Engineer: The target is the CysJI operon transcriptional activator from Bacteroidota: MFDFRLQVFHKVAKRLNFTKAAEELFITQPAVSKHIQEIESFLKTKLFERNGSKVKLTKAGLILFSHTEKIFETYRNLEFEINSLSQNFNGKLRIGASTTIAQYLLPEILASFHKKFDQLIVSLEANNTEQIEIALQKNEIDLGIIEGKSKKAYLKYTEFVKTKLF

The starting minibinder is: MEERIIIILKQIPRDEDGDSPIDIDVLIELLDELEDEDIIIIEIQVYDDDEDEEEEEERRKQFVLILLFLREIVEFFRRRRRERERER

Predicted structure:
């Protein structure tokens, strides 16, 4: 979708740490440094400065970070808009949620969603966590939303898709 | 212990080339916009089922609706974070 070097810059700018950015991008730290140097060479300016052990954005780095965020948002919106053209948004979305989420989180989100997609039917079933999981498994709801304990740092979706077939 | 919002959904099976008919990478990018304290835990269940083309198309349409709704959730939390930061 967009230049990988901008993705590398963005990750380093968010973490302010070349090694952690490398880990999250699944490349080596020298590769991260090389990609940053390529951007700096193209723009003819430094994007990061090192002050002792700390990594900080330069003024130019702050400018690039702000514009990179806007560029990524534009690409995401483009993908959603094009995907929306290929889909009929008549239909029904069945949501199961815990009582707390259904009462305190979802009303504002549902109102905003309905304003954007007024031809969709959205149903909401409030239940406890166990019943929501059962309803999802029985294909009685499409989406479950519950609150839970912070038991997992979760976003390793690729591994979950491949290893969570049990 | 912290309480977090957990989103639970089913995923459409990948095709023979390992590609999803609906790009899960869009979901991944949406989730990357959240901070750690706003973490949405997504549990994805993959199933393998023999379907005709009409059934597969219906599942793809349903997954797009799910993605659109998840986008609203992400935007809701982003708006709340901006409001908290303005109040400082």
């Amino acid at each position: 979708m967009f230049d990988f070097r901008l993705q590398v810059f963005h990750k380093v700018a968010k973490r302010l740490n070349f090694t952690k950015a490398a880990e999250e991008l699944f490349i080596t730290q020298p590769a991260v440094s090389k990609h940053i140097q390529e951007i700096e060479s193209f723009l003819k300016t430094k994007l990061f400065e090192r002050n002792g052990s700390k990594v900080k954005l330069t003024k130019a780095g702050l400018i690039l970070f702000s514009h990179t965020e806007k560029i990524f948002e534009t690409y995401r919106n483009l993908e959603f808009e094009i995907n929306s053209l290929s889909q009929n948004f008549n239909g029904k979305l069945r949501i199961g949620a815990s009582t707390t989420i259904a009462q305190y989180l979802l009303p504002e989100i549902l109102a905003s969603f309905h304003k954007k997609f007024d031809q969709l039917i959205v149903s909401l079933e409030a239940n406890n966590t166990e019943q929501i999981e059962i309803a999802l498994q029985k294909n009685e709801i499409d989406l479950g939303i519950i609150e839970g304990k912070s038991k997992k740092a979760y976003l390793k979706y690729t591994e979950f898709v491949k290893t969570k077939l049990f | 212990m912290e309480e977090r919002i957990i989103i639970i959904l089913k995923q459409i099976p990948r095709d023979e080339d390992g590609d999803s008919p609906i790009d899960i990478d869009v979901l991944i990018e949406l989730l990357d916009e959240l901070e750690d304290e706003d973490i949405i835990i997504i549990e994805i269940q993959v199933y393998d089922d023999d379907e005709d083309e009409e059934e597969e198309e219906e599942r793809r349409k349903q997954f797009v609706l799910i993605l659109l709704f998840l986008r609203e959730i992400v935007e809701f939390f982003r708006r709340r974070r901006r409001e908290r930061e303005r109040e400082r």

Analyst: Every structure and every effect of a substitution described here comes from computational prediction, not measurement.

Engineer: Is Q11V predicted to bind more tightly or more loosely than the starting design?

Analyst: Neither, so the start remains the incumbent. This binder loop position has no steady target contact as glutamine or valine. New contacts elsewhere, including binder R14 against target F4, bring no net benefit.

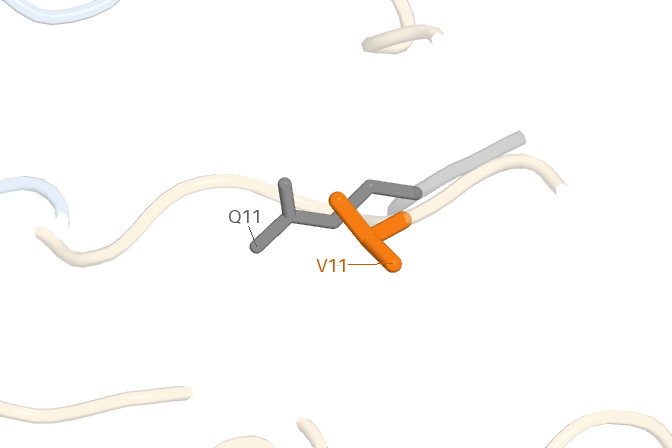
Q11V, with the old binder overlaid on the new pose, the old side chain gray and the new one orange; target residues, blue in these close-ups, are too distant to be drawn. Only one of the repeated predictions is pictured each time, with dashes for its possible hydrogen bonds; the text follows the consensus of the predictions, so the two can differ.

Engineer: Is I7M a predicted improvement on the incumbent?

Analyst: No, it is roughly equal and is not kept. Both side chains rest against target L143 from the binder's first strand. The pose shifts, but methionine apparently supplies the same hydrophobic contact.

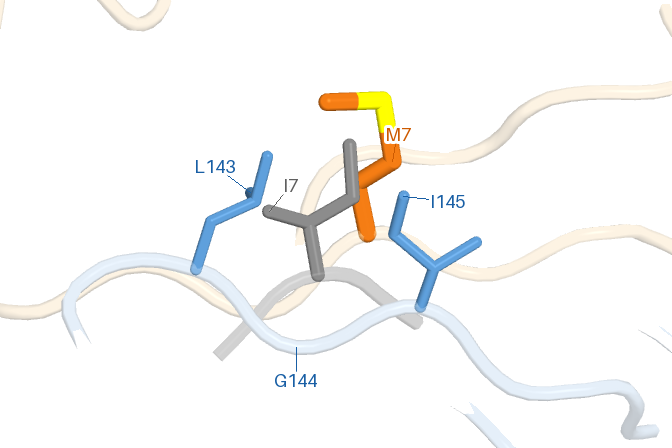
I7M with target L143, G144 and I145.

Engineer: Does L31F gain or lose predicted affinity?

Analyst: Affinity is conserved in the model, and leucine stays. In the binder's first helix, L31 touches target L155. In a shifted pose, phenylalanine instead meets target K156, with a backbone hydrogen bond, while binder I7 leaves target L143. The changes may cancel.

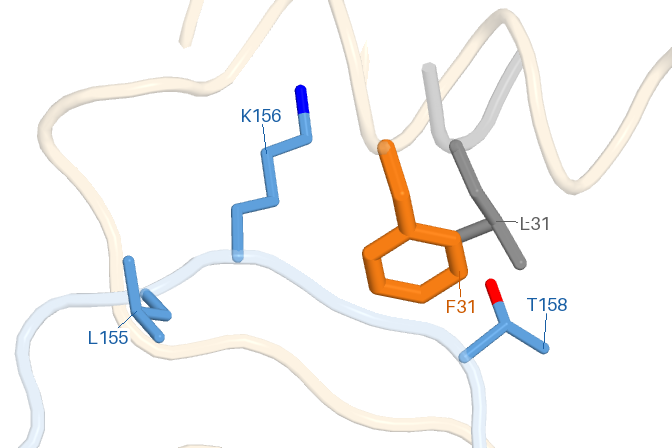
L31F with target L155, K156 and T158.

Engineer: Does I40T tighten or loosen the modelled complex?

Analyst: It tightens it and becomes the incumbent. On the binder's second strand, isoleucine only grazes target Y154, and threonine only grazes target S150. The pose shifts: binder K10 hydrogen-bonds to the backbone of target I141, binder I22 and I28 reach target E79 and L165, and binder E33 loses its salt bridge to target R76. The benefit probably comes from this repositioning rather than from threonine's own contact.

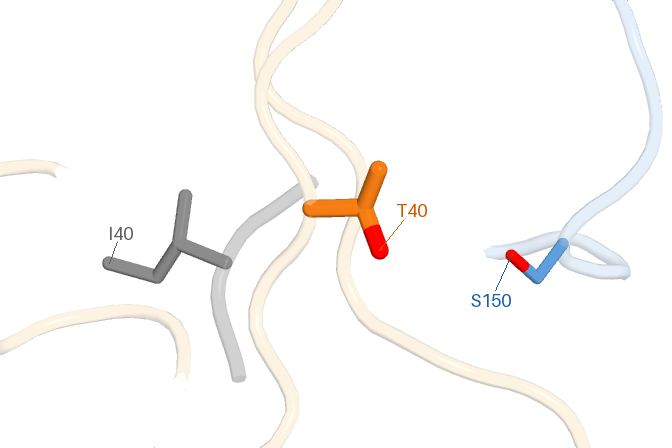
I40T with target S150, the old binder overlaid on the new pose.

Engineer: Is predicted binding gained or reduced with L65R?

Analyst: It is unchanged, so the I40T design stands. In the binder's second helix, leucine lies against target F89 and L120. Arginine keeps L120, plausibly through its aliphatic stem, and trades F89 for a hydrogen bond to the backbone of target N90.

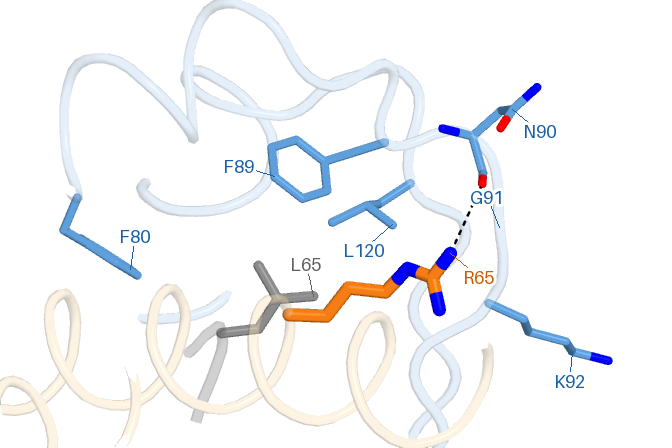
L65R with target F80, F89, N90, G91, K92 and L120.

Engineer: Should we expect E43R to be a tighter or a looser binder?

Analyst: Looser in the model, and it is dropped. Glutamate on the binder's second strand touches target F160, whereas arginine finds no steady partner. The pose moves, breaking the bond from binder K10 to target I141 and separating binder I5 and I28 from target I101 and L165. The charge reversal may unsettle the arrangement, and recovering binder E33's salt bridge does not compensate.

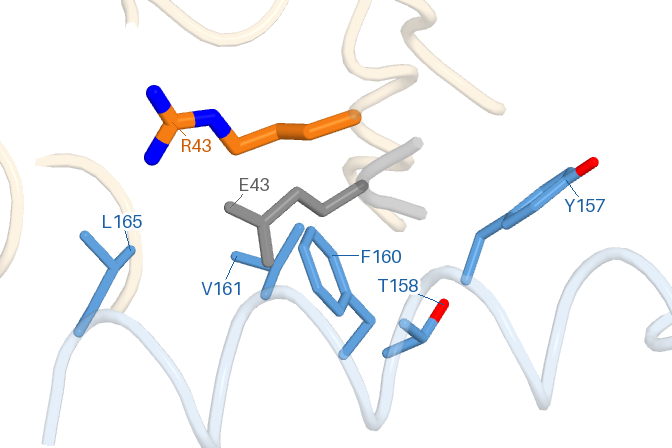
E43R with target Y157, T158, F160, V161 and L165.

Engineer: Does the prediction put E29D ahead of the incumbent?

Analyst: No, about level, so glutamate stays. Either acid forms a salt bridge from the binder's first helix to target R76. Binder I22 and I28 lose their target contacts without evident cost, suggesting that those matter little.

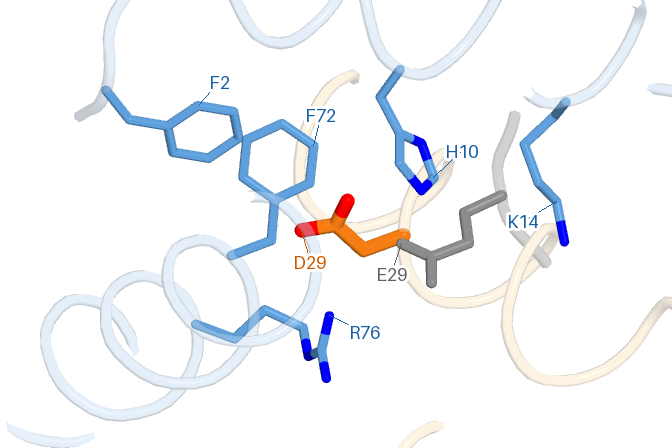
E29D with target F2, H10, K14, F72 and R76.

Engineer: What happens to computed affinity with R79M?

Analyst: It is conserved, and the substitution is set aside. This arginine in the binder's second helix only brushes target E108 and S112, and methionine makes no steady contact. There seems to be little to lose here.

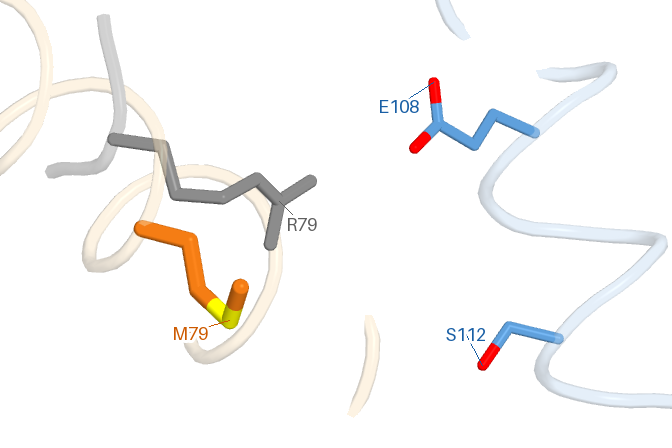
R79M with target E108 and S112.

Engineer: In the model, does F69K tighten or loosen the complex?

Analyst: It loosens it greatly, and phenylalanine stays. From the binder's second helix, F69 fills a hydrophobic pocket of target L93, I95, L106, I109, L110, F113 and L143. With lysine, no reliable binding arrangement emerges, so its contacts cannot be described. The likely cause is losing the ring's packing while pushing a charge into a nonpolar site, away from water.

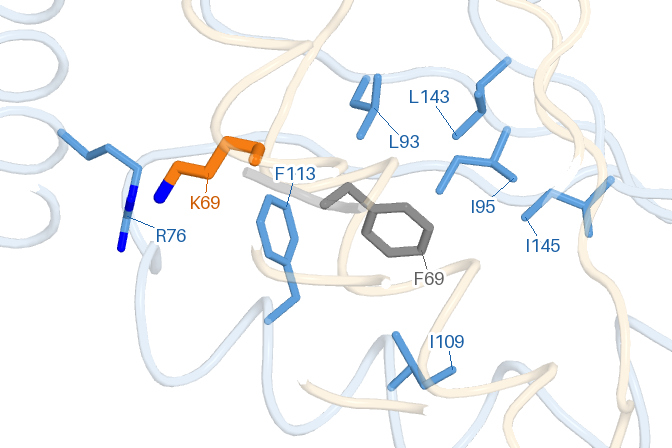
F69K overlaid on the earlier design's pose, with target R76, L93, I95, I109, F113, L143 and I145.

Engineer: Is binding expected to rise or fall with L9E?

Analyst: The prediction falls, so the incumbent stands. Leucine on the binder's first strand lightly touches target L143; glutamate lightly touches target K156 in a shifted pose. Binder I6 loses its backbone hydrogen bond to target I146, which binder T40 takes over, and binder E33 comes near the like-charged target E73. A charge in this hydrophobic strand seems to disturb its pairing with the target.

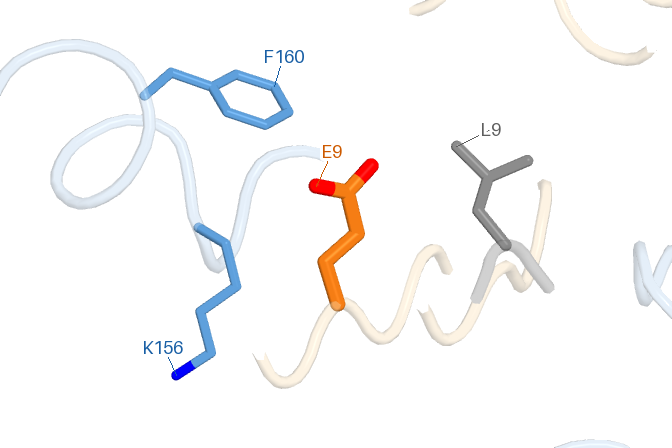
L9E with target K156 and F160, the old binder overlaid on the new pose.

Engineer: Is L31I tighter or looser in the prediction?

Analyst: Tighter, and it joins I40T in the new incumbent. In the current pose, neither leucine nor isoleucine at this first-helix position holds a steady target contact, and binder I42 loses its contact with target Y157. The contacts do not explain the gain.

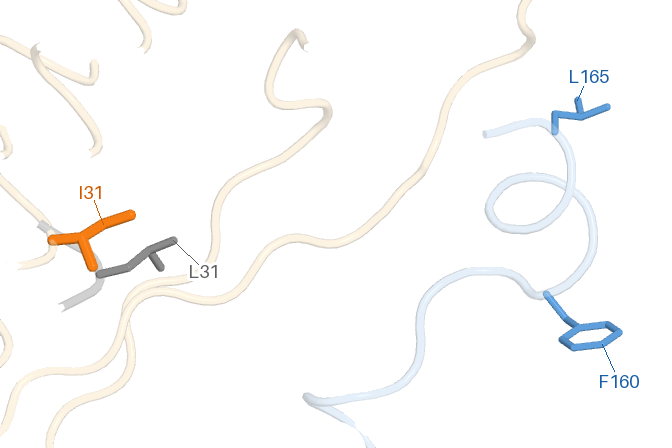
L31I with target F160 and L165.

Engineer: Does R4E improve on that incumbent in the model?

Analyst: No, it is roughly equal and is not adopted. This binder loop residue bonds backbone to backbone with target G148, which probably explains why reversing its charge is tolerated. Glutamate adds a hydrogen bond to target S150, while binder M1 leaves target K149.

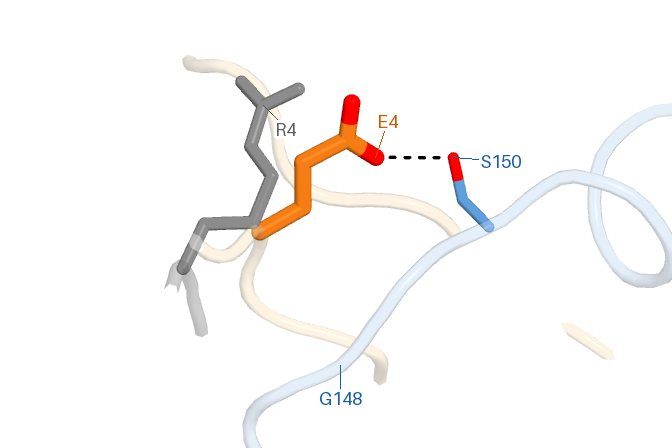
R4E with target G148 and S150.

Engineer: Does E29S gain or lose modelled affinity?

Analyst: Neither, and glutamate stays. Serine gives up the salt bridge to target R76 but touches and hydrogen-bonds to target E73, while binder R71 reaches target E81. Together with E29D, this suggests that several polar side chains serve equally well.

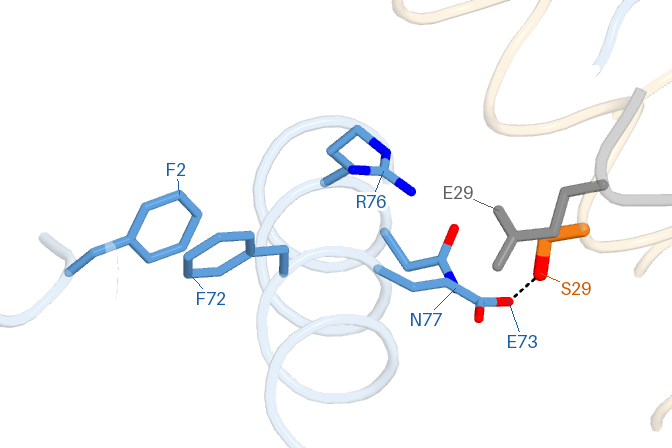
E29S with target F2, F72, E73, R76 and N77.

Engineer: Does Q45E tighten or loosen the computed complex?

Analyst: The modelled complex is about as tight as before, so glutamine stays. It has no steady target contact from its binder loop, whereas glutamate makes a backbone hydrogen bond with target Q137. Binder M1 and I5 lose touch with target K149 and I101, perhaps offsetting that bond.

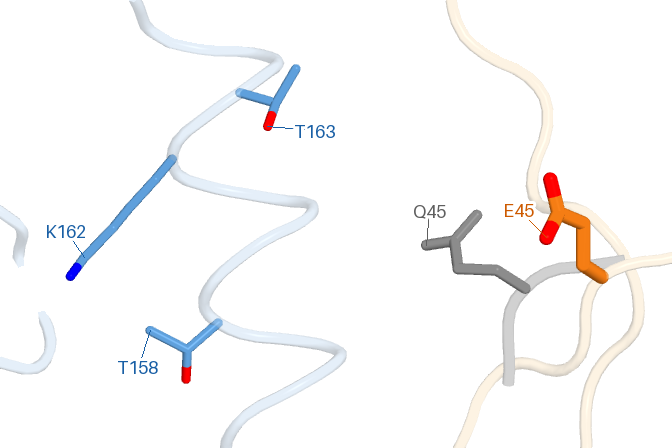
Q45E with target T158, K162 and T163.

Engineer: With L31I now in place, is predicted binding gained or reduced by L65R?

Analyst: It is unchanged again, and leucine stays. Arginine once more keeps target L120 and exchanges target F89 for a hydrogen bond to the backbone of target N90. Unlike binder position 69, this site apparently has room for a charged tip.

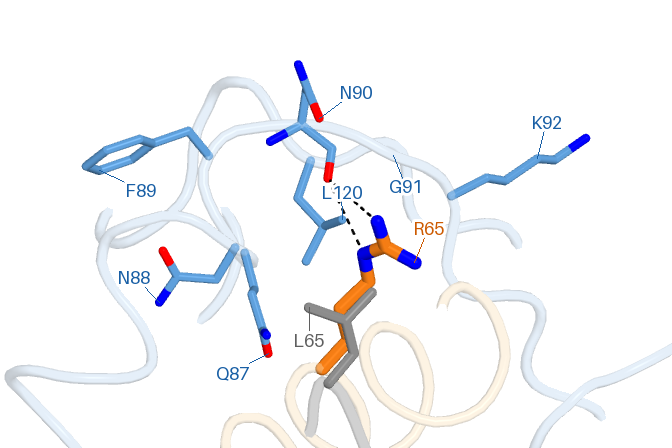
L65R with target Q87, N88, F89, N90, G91, K92 and L120.

Engineer: Is K10R modelled as a tighter or a looser binder?

Analyst: Neither, so lysine stays. From the binder's first strand, it touches target L136 and D142 and hydrogen-bonds to target N139 and the I141 backbone, though it sits near the positive target R94. Arginine touches L136 and N139 and bonds to the L136 backbone instead. Binder I5 and V46 lose contacts, but either long, basic side chain seems to suit this spot.

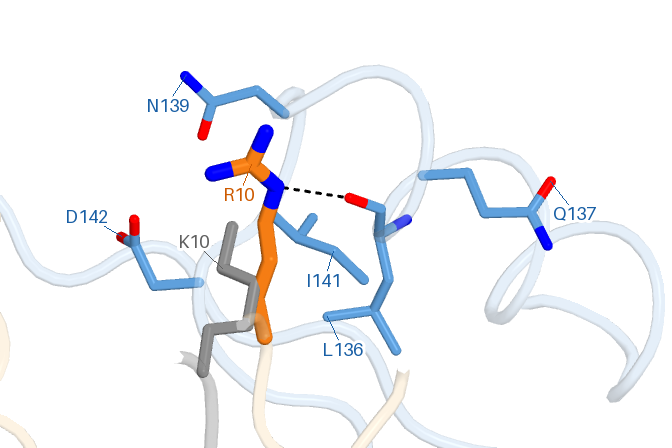
K10R with target L136, Q137, N139, I141 and D142.

Engineer: Is E2W expected to be an improvement?

Analyst: No, it is roughly equal and is not kept. Glutamate in the binder's opening loop only skims target K149, and tryptophan finds no steady partner. Binder V46 gains a contact with target L136, but the large ring appears to add nothing without a surface to rest on.

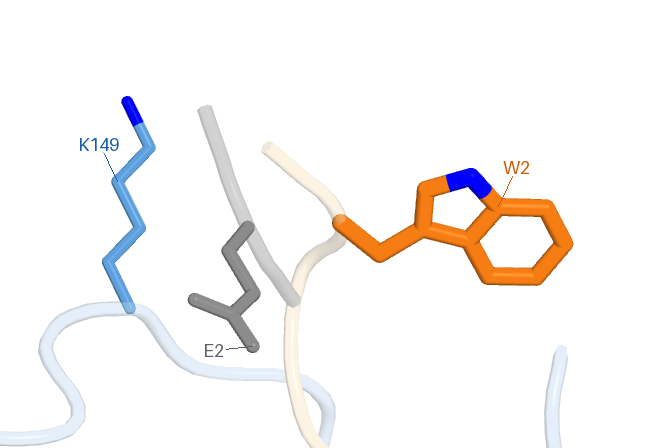
E2W with target K149.

Engineer: Does R71K gain or lose predicted affinity?

Analyst: Neither, and arginine stays. Both side chains reach from the binder's second helix to lie against target F80. Lysine adds a hydrogen bond to target N77 without evident benefit, perhaps because water competes for the same groups.

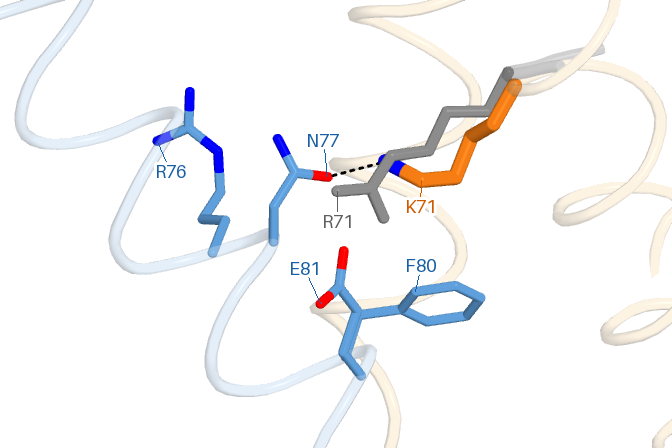
R71K with target R76, N77, F80 and E81.

Engineer: Which design is best overall?

Analyst: L31I+I40T, which is predicted to bind far better than the start, with a confidently modelled interface. Its sequence is: MEERIIIILKQIPRDEDGDSPIDIDVLIELIDELEDEDITIIEIQVYDDDEDEEEEEERRKQFVLILLFLREIVEFFRRRRRERERER

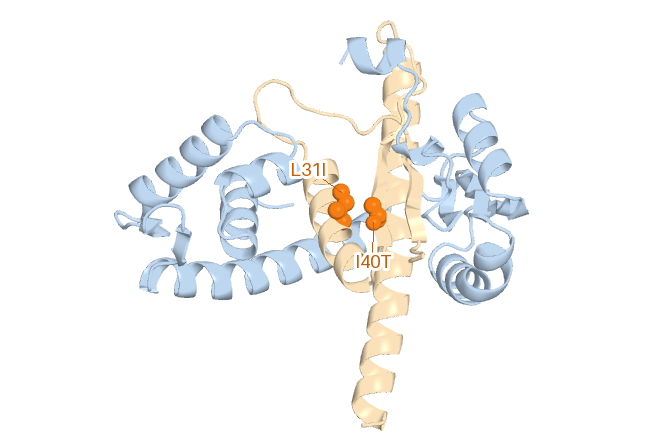
The whole final complex, with the target pale blue, the binder pale orange and the side chains that differ from the start as orange spheres.

Engineer: What does this target want from a binder?

Analyst: The predictions favor a hydrophobic helix face and a paired strand. On the helix, binder F69 fills the pocket around target L93, I95, I109 and F113. Binder L65, L68, I73, F76 and F77 extend the nonpolar surface, and binder E72 pairs with target K116 and S112. On the strand, binder I6 and I8 bond backbone to backbone with target I146 and G144, binder I7 lies against target L143 and I145, and a long basic residue at position 10 meets the region around target L136. Of the nonpolar positions here, only 7, 65 and 69 are varied, so the others' roles rest on modelled contacts alone.

The predictions also favor threonine at binder position 40 and isoleucine at 31, although neither grips the target directly. They tolerate the alternatives tried at positions such as 2, 4, 29, 65, 71 and 79, where an extra hydrogen bond or a larger side chain brings no clear gain. They disfavor arginine at 43, glutamate in the hydrophobic strand at 9 and, most strongly, lysine in place of the buried phenylalanine at 69.